Engineer: A tryptophan at the start of a helix marks one end of this site. The target is a winged helix-turn-helix domain-containing protein from Prevotellaceae, and the binder is an 89-residue minibinder.

Target sequence: MTEKRTKATTTTARKAAPRKTAAKKAVKAVELTWANAGSKAGDVYQALAAAQGPLTVAEIAKNENISEDEVLVGIGWLFKEGKIKDEDGKVTLA

Starting binder: GKEEIEELKEMFKIILEMMKKALQEAPPEDAVKILPFFKKVIRRVFKKKMKENAGDEELAKEIDEIYPIFMTKMFDIVDEVMEEKKAAS

Structure prediction before any mutation:
């Protein structure tokens, strides 16, 4: 019975991971205020202006690091303002 | 009250004028950073004024409703300047 565990038997293998990435519920409830709706319209407009072409909701969300629900709020605002148009399931500046 | 709202509107107008001049003067590589910078400036002013007036619900509601009007004006300015630059090229 002479084991010497010089090894880092690291059970570590394994748990190491995930916590940090998962900790985030990136998805949180969208704040329902005039200012937040306008701010998300600004985020969507910015993404489309930089892309110079149509983007999906998911692409905008990734580009601006906001949730898809937040992107949809901004898209609704920009449609009402006449600033974007639909294109094959994507949106682009009008 | 009303004086605080007019002060906020004037601050936003000045920021938008500064953004328009910056967009007009910027070389193309810098233009891509100008909208995010000024959007951040306007958002910071909004947050400061909202925090300063959090105890006055009616004023806070007015501030909340004014902010997006100026965000829309920001879009109009970007459209205008970018069309001017395209016409010049």
């Amino acid at each position: 019975m002479t084991e010497k565990r010089t090894k880092a038997t690291t059970t570590t293998a394994r748990k190491a991971a995930p916590r940090k990435t998962a900790a985030k519920k990136a998805v949180k409830a969208v704040e329902l205020t005039w200012a937040n709706a306008g701010s998300k319209a600004g985020d969507v407009y910015q993404a489309l202006a930089a892309a110079q072409g149509p983007l999906t909701v998911a692409e905008i969300a990734k580009n601006e690091n906001i949730s898809e629900d937040e992107v949809l709020v901004g898209i609704g605002w920009l449609f009402k303002e006449g600033k974007i148009k639909d294109e094959d399931g994507k949106v682009t500046l009008a | 009250g009303k004086e605080e709202i007019e002060e906020l509107k004037e601050m936003f107008k000045i920021i938008l004028e500064m953004m328009k001049k910056a967009l007009q003067e910027a070389p193309p590589e810098d233009a891509v950073k100008i909208l995010p910078f000024f959007k951040k400036v306007i958002r910071r002013v909004f947050k400061k004024k909202m925090k300063e007036n959090a105890g006055d619900e009616e004023l806070a509601k007015e501030i909340d409703e004014i902010y997006p009007i100026f965000m829309t004006k920001m879009f109009d300015i970007v459209d205008e300047v970018m069309e001017e630059k395209k016409a010049a090229s």

Analyst: That tryptophan is the target's W34, and the binder's second and third helices lie across the surface running from it to Y45 and K83. Every structure and outcome here is a model's prediction, with no experimental test behind it.

Engineer: What does the mutation E65R do, in the binder's third helix?

Analyst: The candidate outperforms the starting design in silico. Both glutamate and arginine rest against the target's W34, so the contacts alone don't explain the gain, though shedding a negative charge may help. E65R is kept, and this becomes the template, the best design so far.

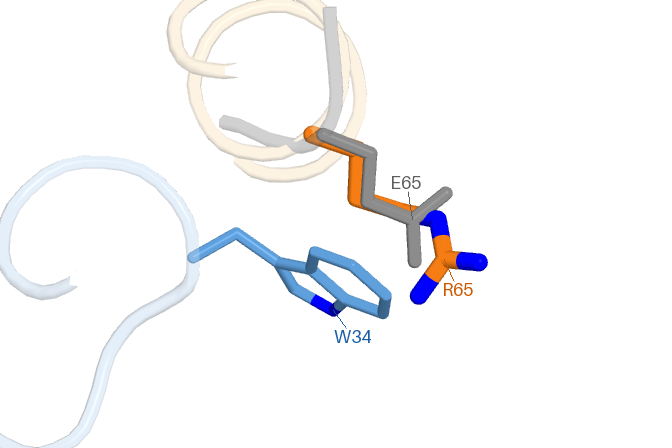
E65R beside target W34, with the old side chain gray, the new one orange and the target blue. Here and below, any dashes link polar atoms that lie close in one sampled model; a bond that most other predictions lack is treated as absent in the text.

Engineer: And its neighbor, with D64Q?

Analyst: That is predicted to destabilize the complex severely. The binder's D64 touches the target's W34 and hydrogen-bonds to the backbone of W34 and A35. With glutamine, no reliable binding mode emerges. A short, negative side chain suits the free backbone NH groups at the start of a helix, and a longer, neutral one probably caps them poorly.

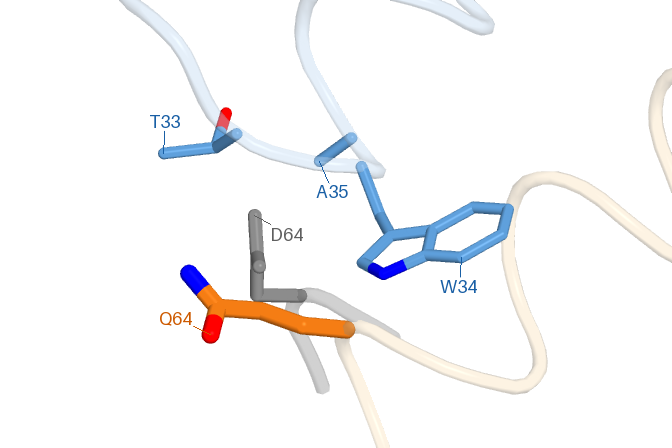
D64Q near target T33, W34 and A35.

Engineer: How about D79I, farther along that helix?

Analyst: It underperforms badly in silico. The aspartate hydrogen-bonds to the target's Y45 and forms a salt bridge with K83. Isoleucine can do neither, which likely explains why the binder can no longer be placed with confidence.

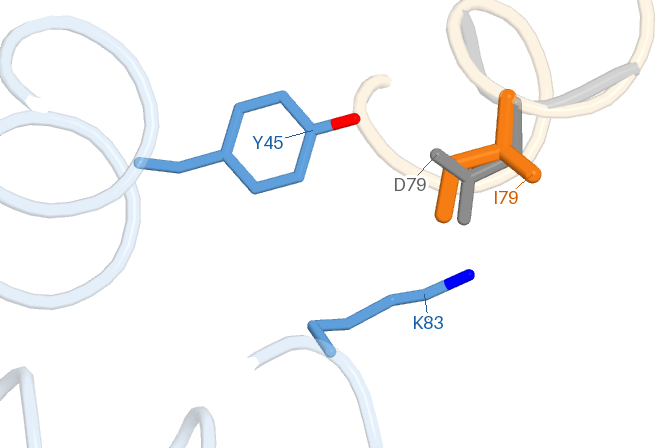
D79I, overlaid on the template's pose, with target Y45 and K83.

Engineer: What happens with L35F, in the binder's second helix?

Analyst: A large stabilization of the complex is predicted. Leucine lies against the target's Y45 and Q46, and phenylalanine keeps both while also reaching G42. Glycine has no side chain, so it leaves room on the helix surface that a broad ring can plausibly fill. The binder's P68 also picks up a contact with the target's A35. L35F joins the template.

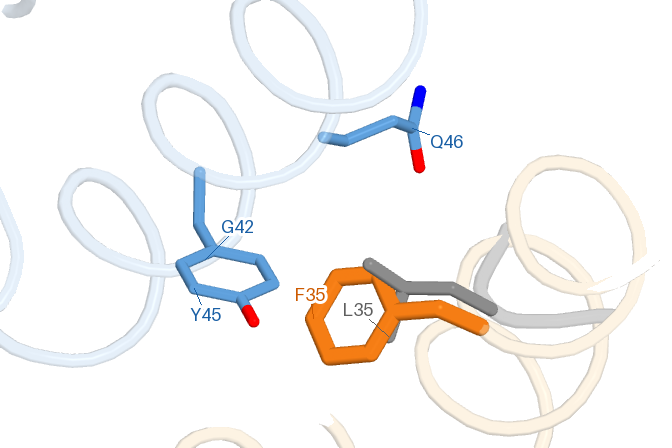
L35F with target G42, Y45 and Q46.

Engineer: Back at binder position 65, what about R65M?

Analyst: It performs about the same as the template in silico. Methionine leans on the target's W34 just as arginine does. Since a neutral chain serves equally well, the earlier gain probably owes more to losing glutamate than to adding positive charge. Arginine stays.

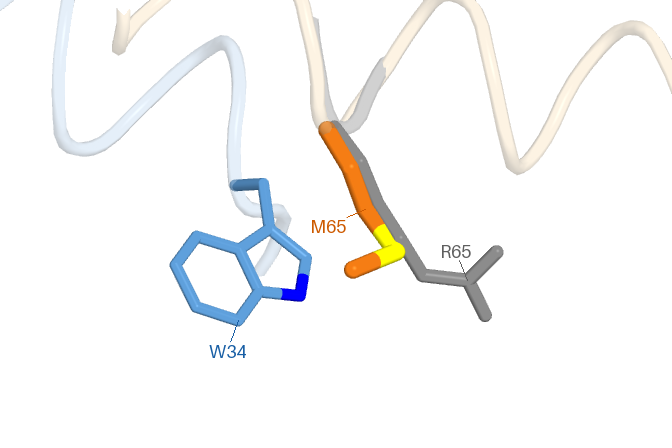
R65M beside target W34.

Engineer: How does D64Q fare on the template that has F35?

Analyst: This candidate underperforms by a wide margin in silico, with no dependable pose. The added packing from the binder's F35 apparently cannot make up for the aspartate's bonds to the backbone of target W34 and A35.

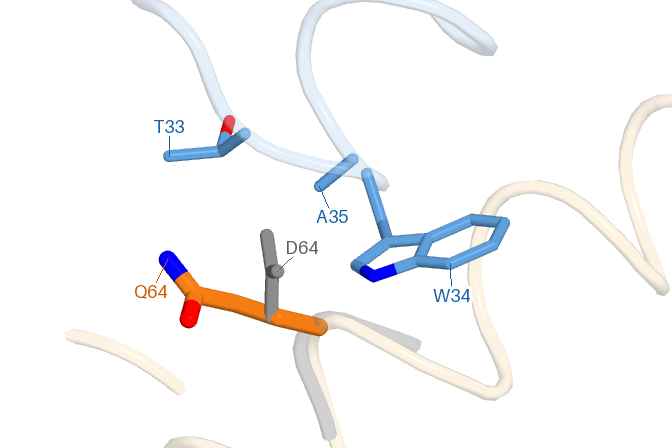
D64Q, overlaid on the template's pose, near target T33, W34 and A35.

Engineer: And F35S?

Analyst: Serine is predicted to destabilize the complex sharply. The ring covers the target's G42, Y45 and Q46, and without it the docking becomes uncertain. Serine is presumably too small and polar for this patch, fitting the order of phenylalanine, then leucine, then serine.

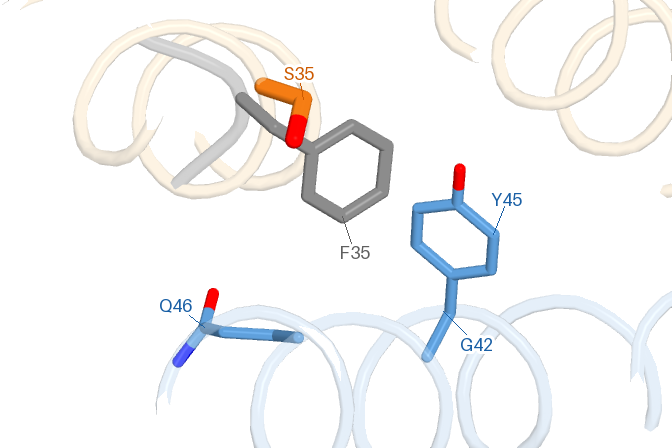
F35S, overlaid on the template's pose, with target G42, Y45 and Q46.

Engineer: What does F75I do, in the third helix?

Analyst: It outperforms the template in silico and is carried forward. Phenylalanine touches the target's A41, G42, Y45, L78 and K83, while isoleucine keeps only Y45 and K83. Meanwhile the binder's M71 gains the target's G38, and P68 loses the target's A35. The smaller hydrophobic side chain may let the helix settle differently, so touching more residues is not automatically better.

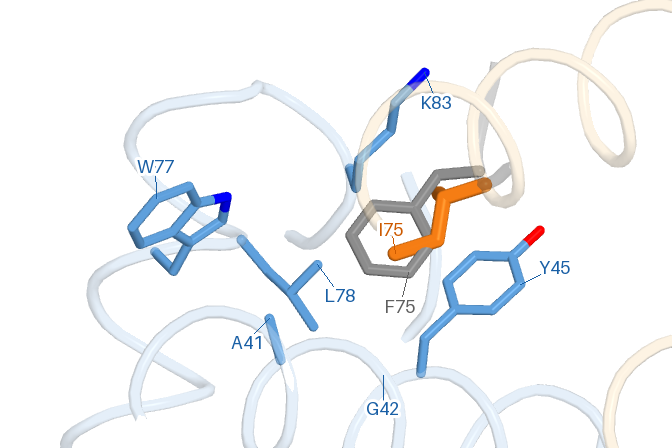
F75I among target A41, G42, Y45, W77, L78 and K83.

Engineer: What about D76E, next door?

Analyst: The prediction is a strongly destabilized complex. Aspartate forms a salt bridge with the target's K83, whereas glutamate makes no lasting contact with the target. The pose shifts, separating the binder's V32 from target A50 and breaking the hydrogen bond from binder R43 to target S39. The charge is unchanged, so side-chain length seems to matter.

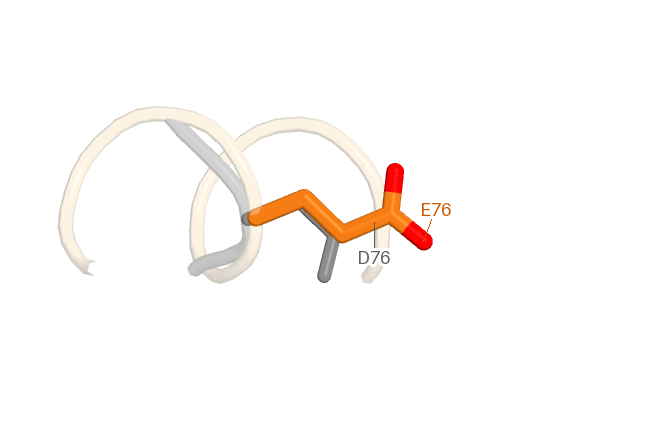
D76E, with the old binder overlaid on the new pose and no target residue near enough to draw.

Engineer: How does D64T compare?

Analyst: In silico it underperforms heavily, and no trustworthy pose is found. Threonine is short and can hydrogen-bond, but its neutral hydroxyl appears to be no substitute for a carboxylate at the backbone of target W34 and A35.

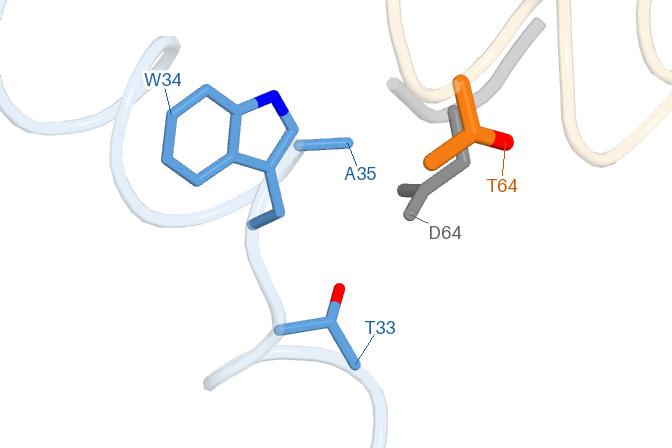
D64T near target T33, W34 and A35.

Engineer: And R43K, in the second helix?

Analyst: The predicted stability of the complex is essentially unchanged. Arginine hydrogen-bonds to the target's S39, including its backbone, and forms a salt bridge with the target's D43. Lysine only grazes S39. The contacts don't explain why that loss costs so little, though the positive charge does remain. The template keeps arginine.

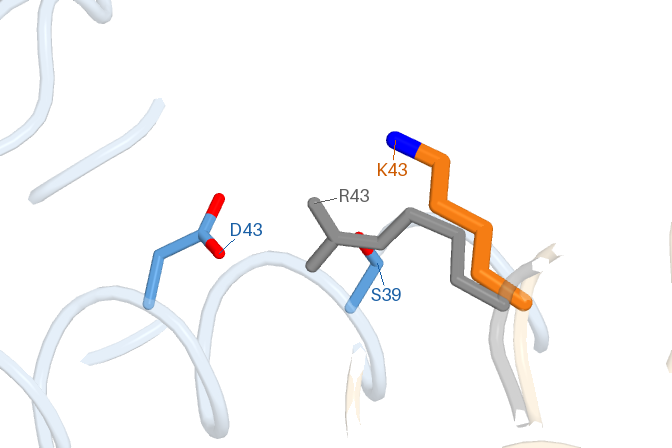
R43K with target S39 and D43.

Engineer: What comes of D64A?

Analyst: Alanine is predicted to destabilize the complex greatly, leaving its arrangement in doubt. A methyl group cannot accept hydrogen bonds from the backbone of target W34 and A35. Because alanine is small, this suggests that the trouble with replacing aspartate goes beyond crowding.

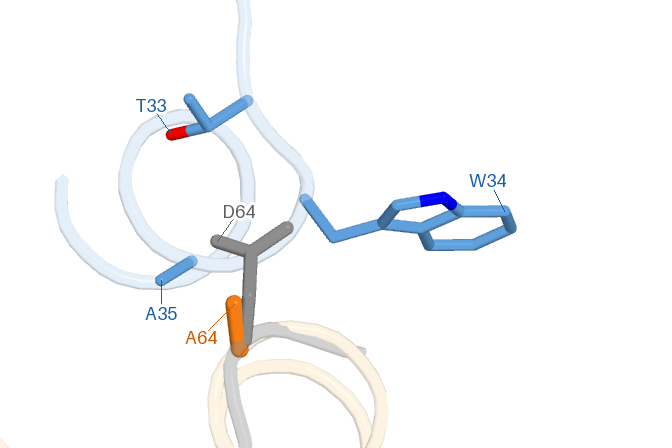
D64A, overlaid on the template's pose, near target T33, W34 and A35.

Engineer: What about I75A?

Analyst: It markedly underperforms the template in silico. Isoleucine sits against the target's Y45 and K83, and with alanine the binder finds no convincing placement. The position seems to need some hydrophobic bulk: isoleucine does better than phenylalanine, but alanine probably leaves a gap.

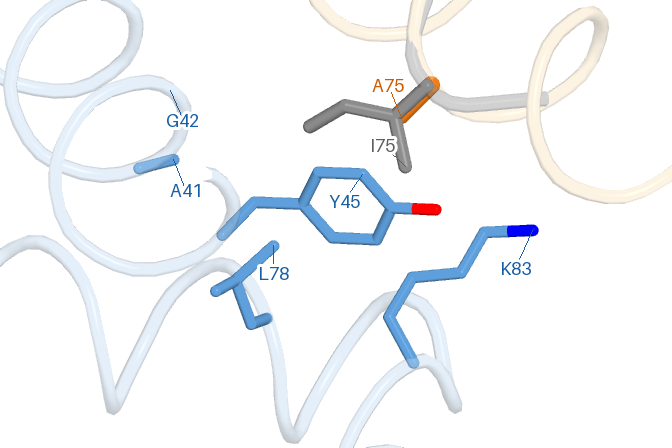
I75A, overlaid on the template's pose, among target A41, G42, Y45, L78 and K83.

Engineer: And P36A, in the second helix?

Analyst: This mutation is predicted to stabilize the complex, and it enters the template. Proline rests on the target's Q46, which alanine hardly reaches, and the binder's K39 also stops packing against Q46. The contacts therefore don't account for the gain. One possibility is a more regular helix, since alanine supplies the backbone NH that proline lacks.

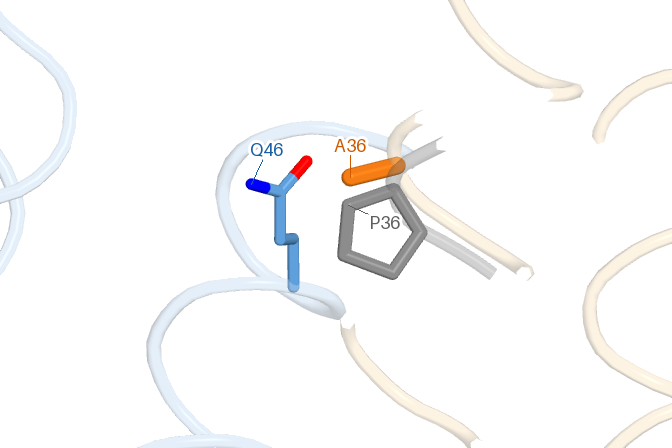
P36A beside target Q46.

Engineer: With A36 in place, what does D64Q do?

Analyst: It underperforms severely in silico. This time there is a pose to inspect: glutamine touches the target's A35, but the hydrogen bonds to the backbone of W34 and A35 are gone. The binder's R65 also loses W34. Binder Y67 gains a hydrogen bond to target S39, and P68 regains target A35, yet these apparently fall well short of compensating.

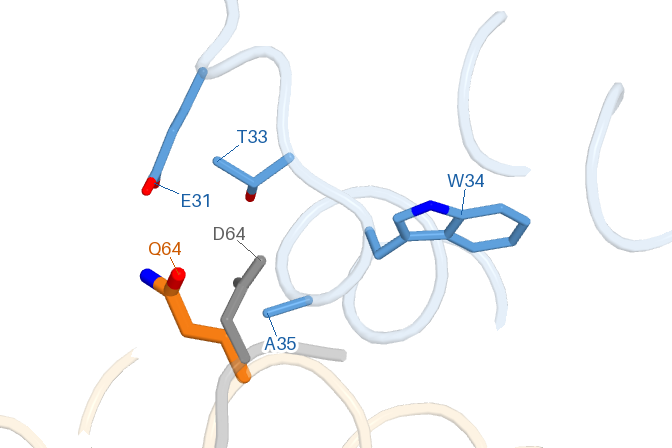
D64Q near target E31, T33, W34 and A35.

Engineer: How does F46L do, in the second helix?

Analyst: It neither outperforms nor underperforms to any clear degree in silico. Phenylalanine lies against the target's A35, and leucine only brushes it, so this contact probably contributes little. The template keeps phenylalanine.

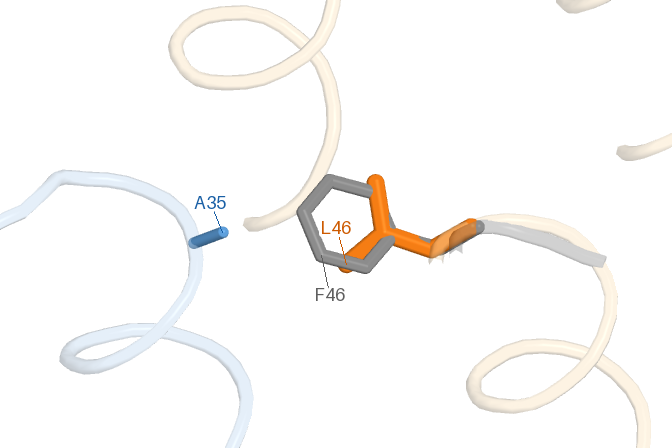
F46L beside target A35.

Engineer: Which design comes out best overall?

Analyst: The one carrying L35F, P36A, E65R and F75I. It far outperforms the starting design in silico, and its interface is predicted with confidence.

Final binder: GKEEIEELKEMFKIILEMMKKALQEAPPEDAVKIFAFFKKVIRRVFKKKMKENAGDEELAKEIDRIYPIFMTKMIDIVDEVMEEKKAAS

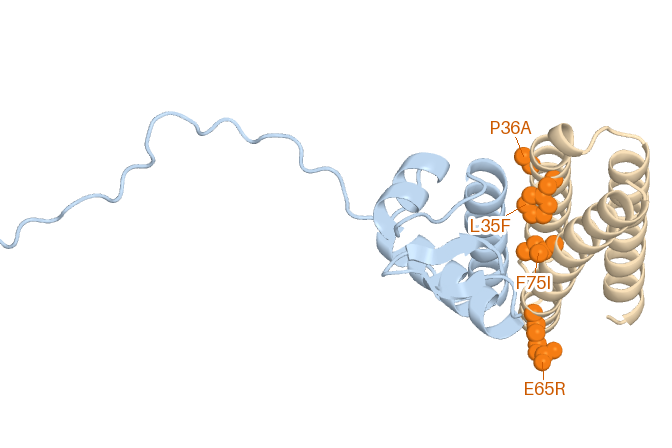
The final complex, with the target pale blue, the binder pale orange and the side chains that differ from the start as orange spheres.

Engineer: So what does this target want from a binder?

Analyst: The predictions favor aspartates at both ends of the site. At one end, binder D64 bonds to the backbone of target W34 and A35. At the other, D76 and D79 pair with target K83, and D79 also bonds to Y45. Between them, the predictions favor an aromatic ring at binder position 35, over the target's G42, Y45 and Q46, and a medium-sized hydrophobic residue such as isoleucine at 75, against Y45 and K83.

Elsewhere on the binder, alanine is preferred to proline at 36, and arginine or methionine to glutamate at 65. Position 43 tolerates lysine, and 46 tolerates leucine. The changes to avoid, by these predictions, are glutamine, threonine or alanine at 64, lengthening D76 to glutamate, making 79 hydrophobic, and cutting 35 or 75 down to a very small side chain.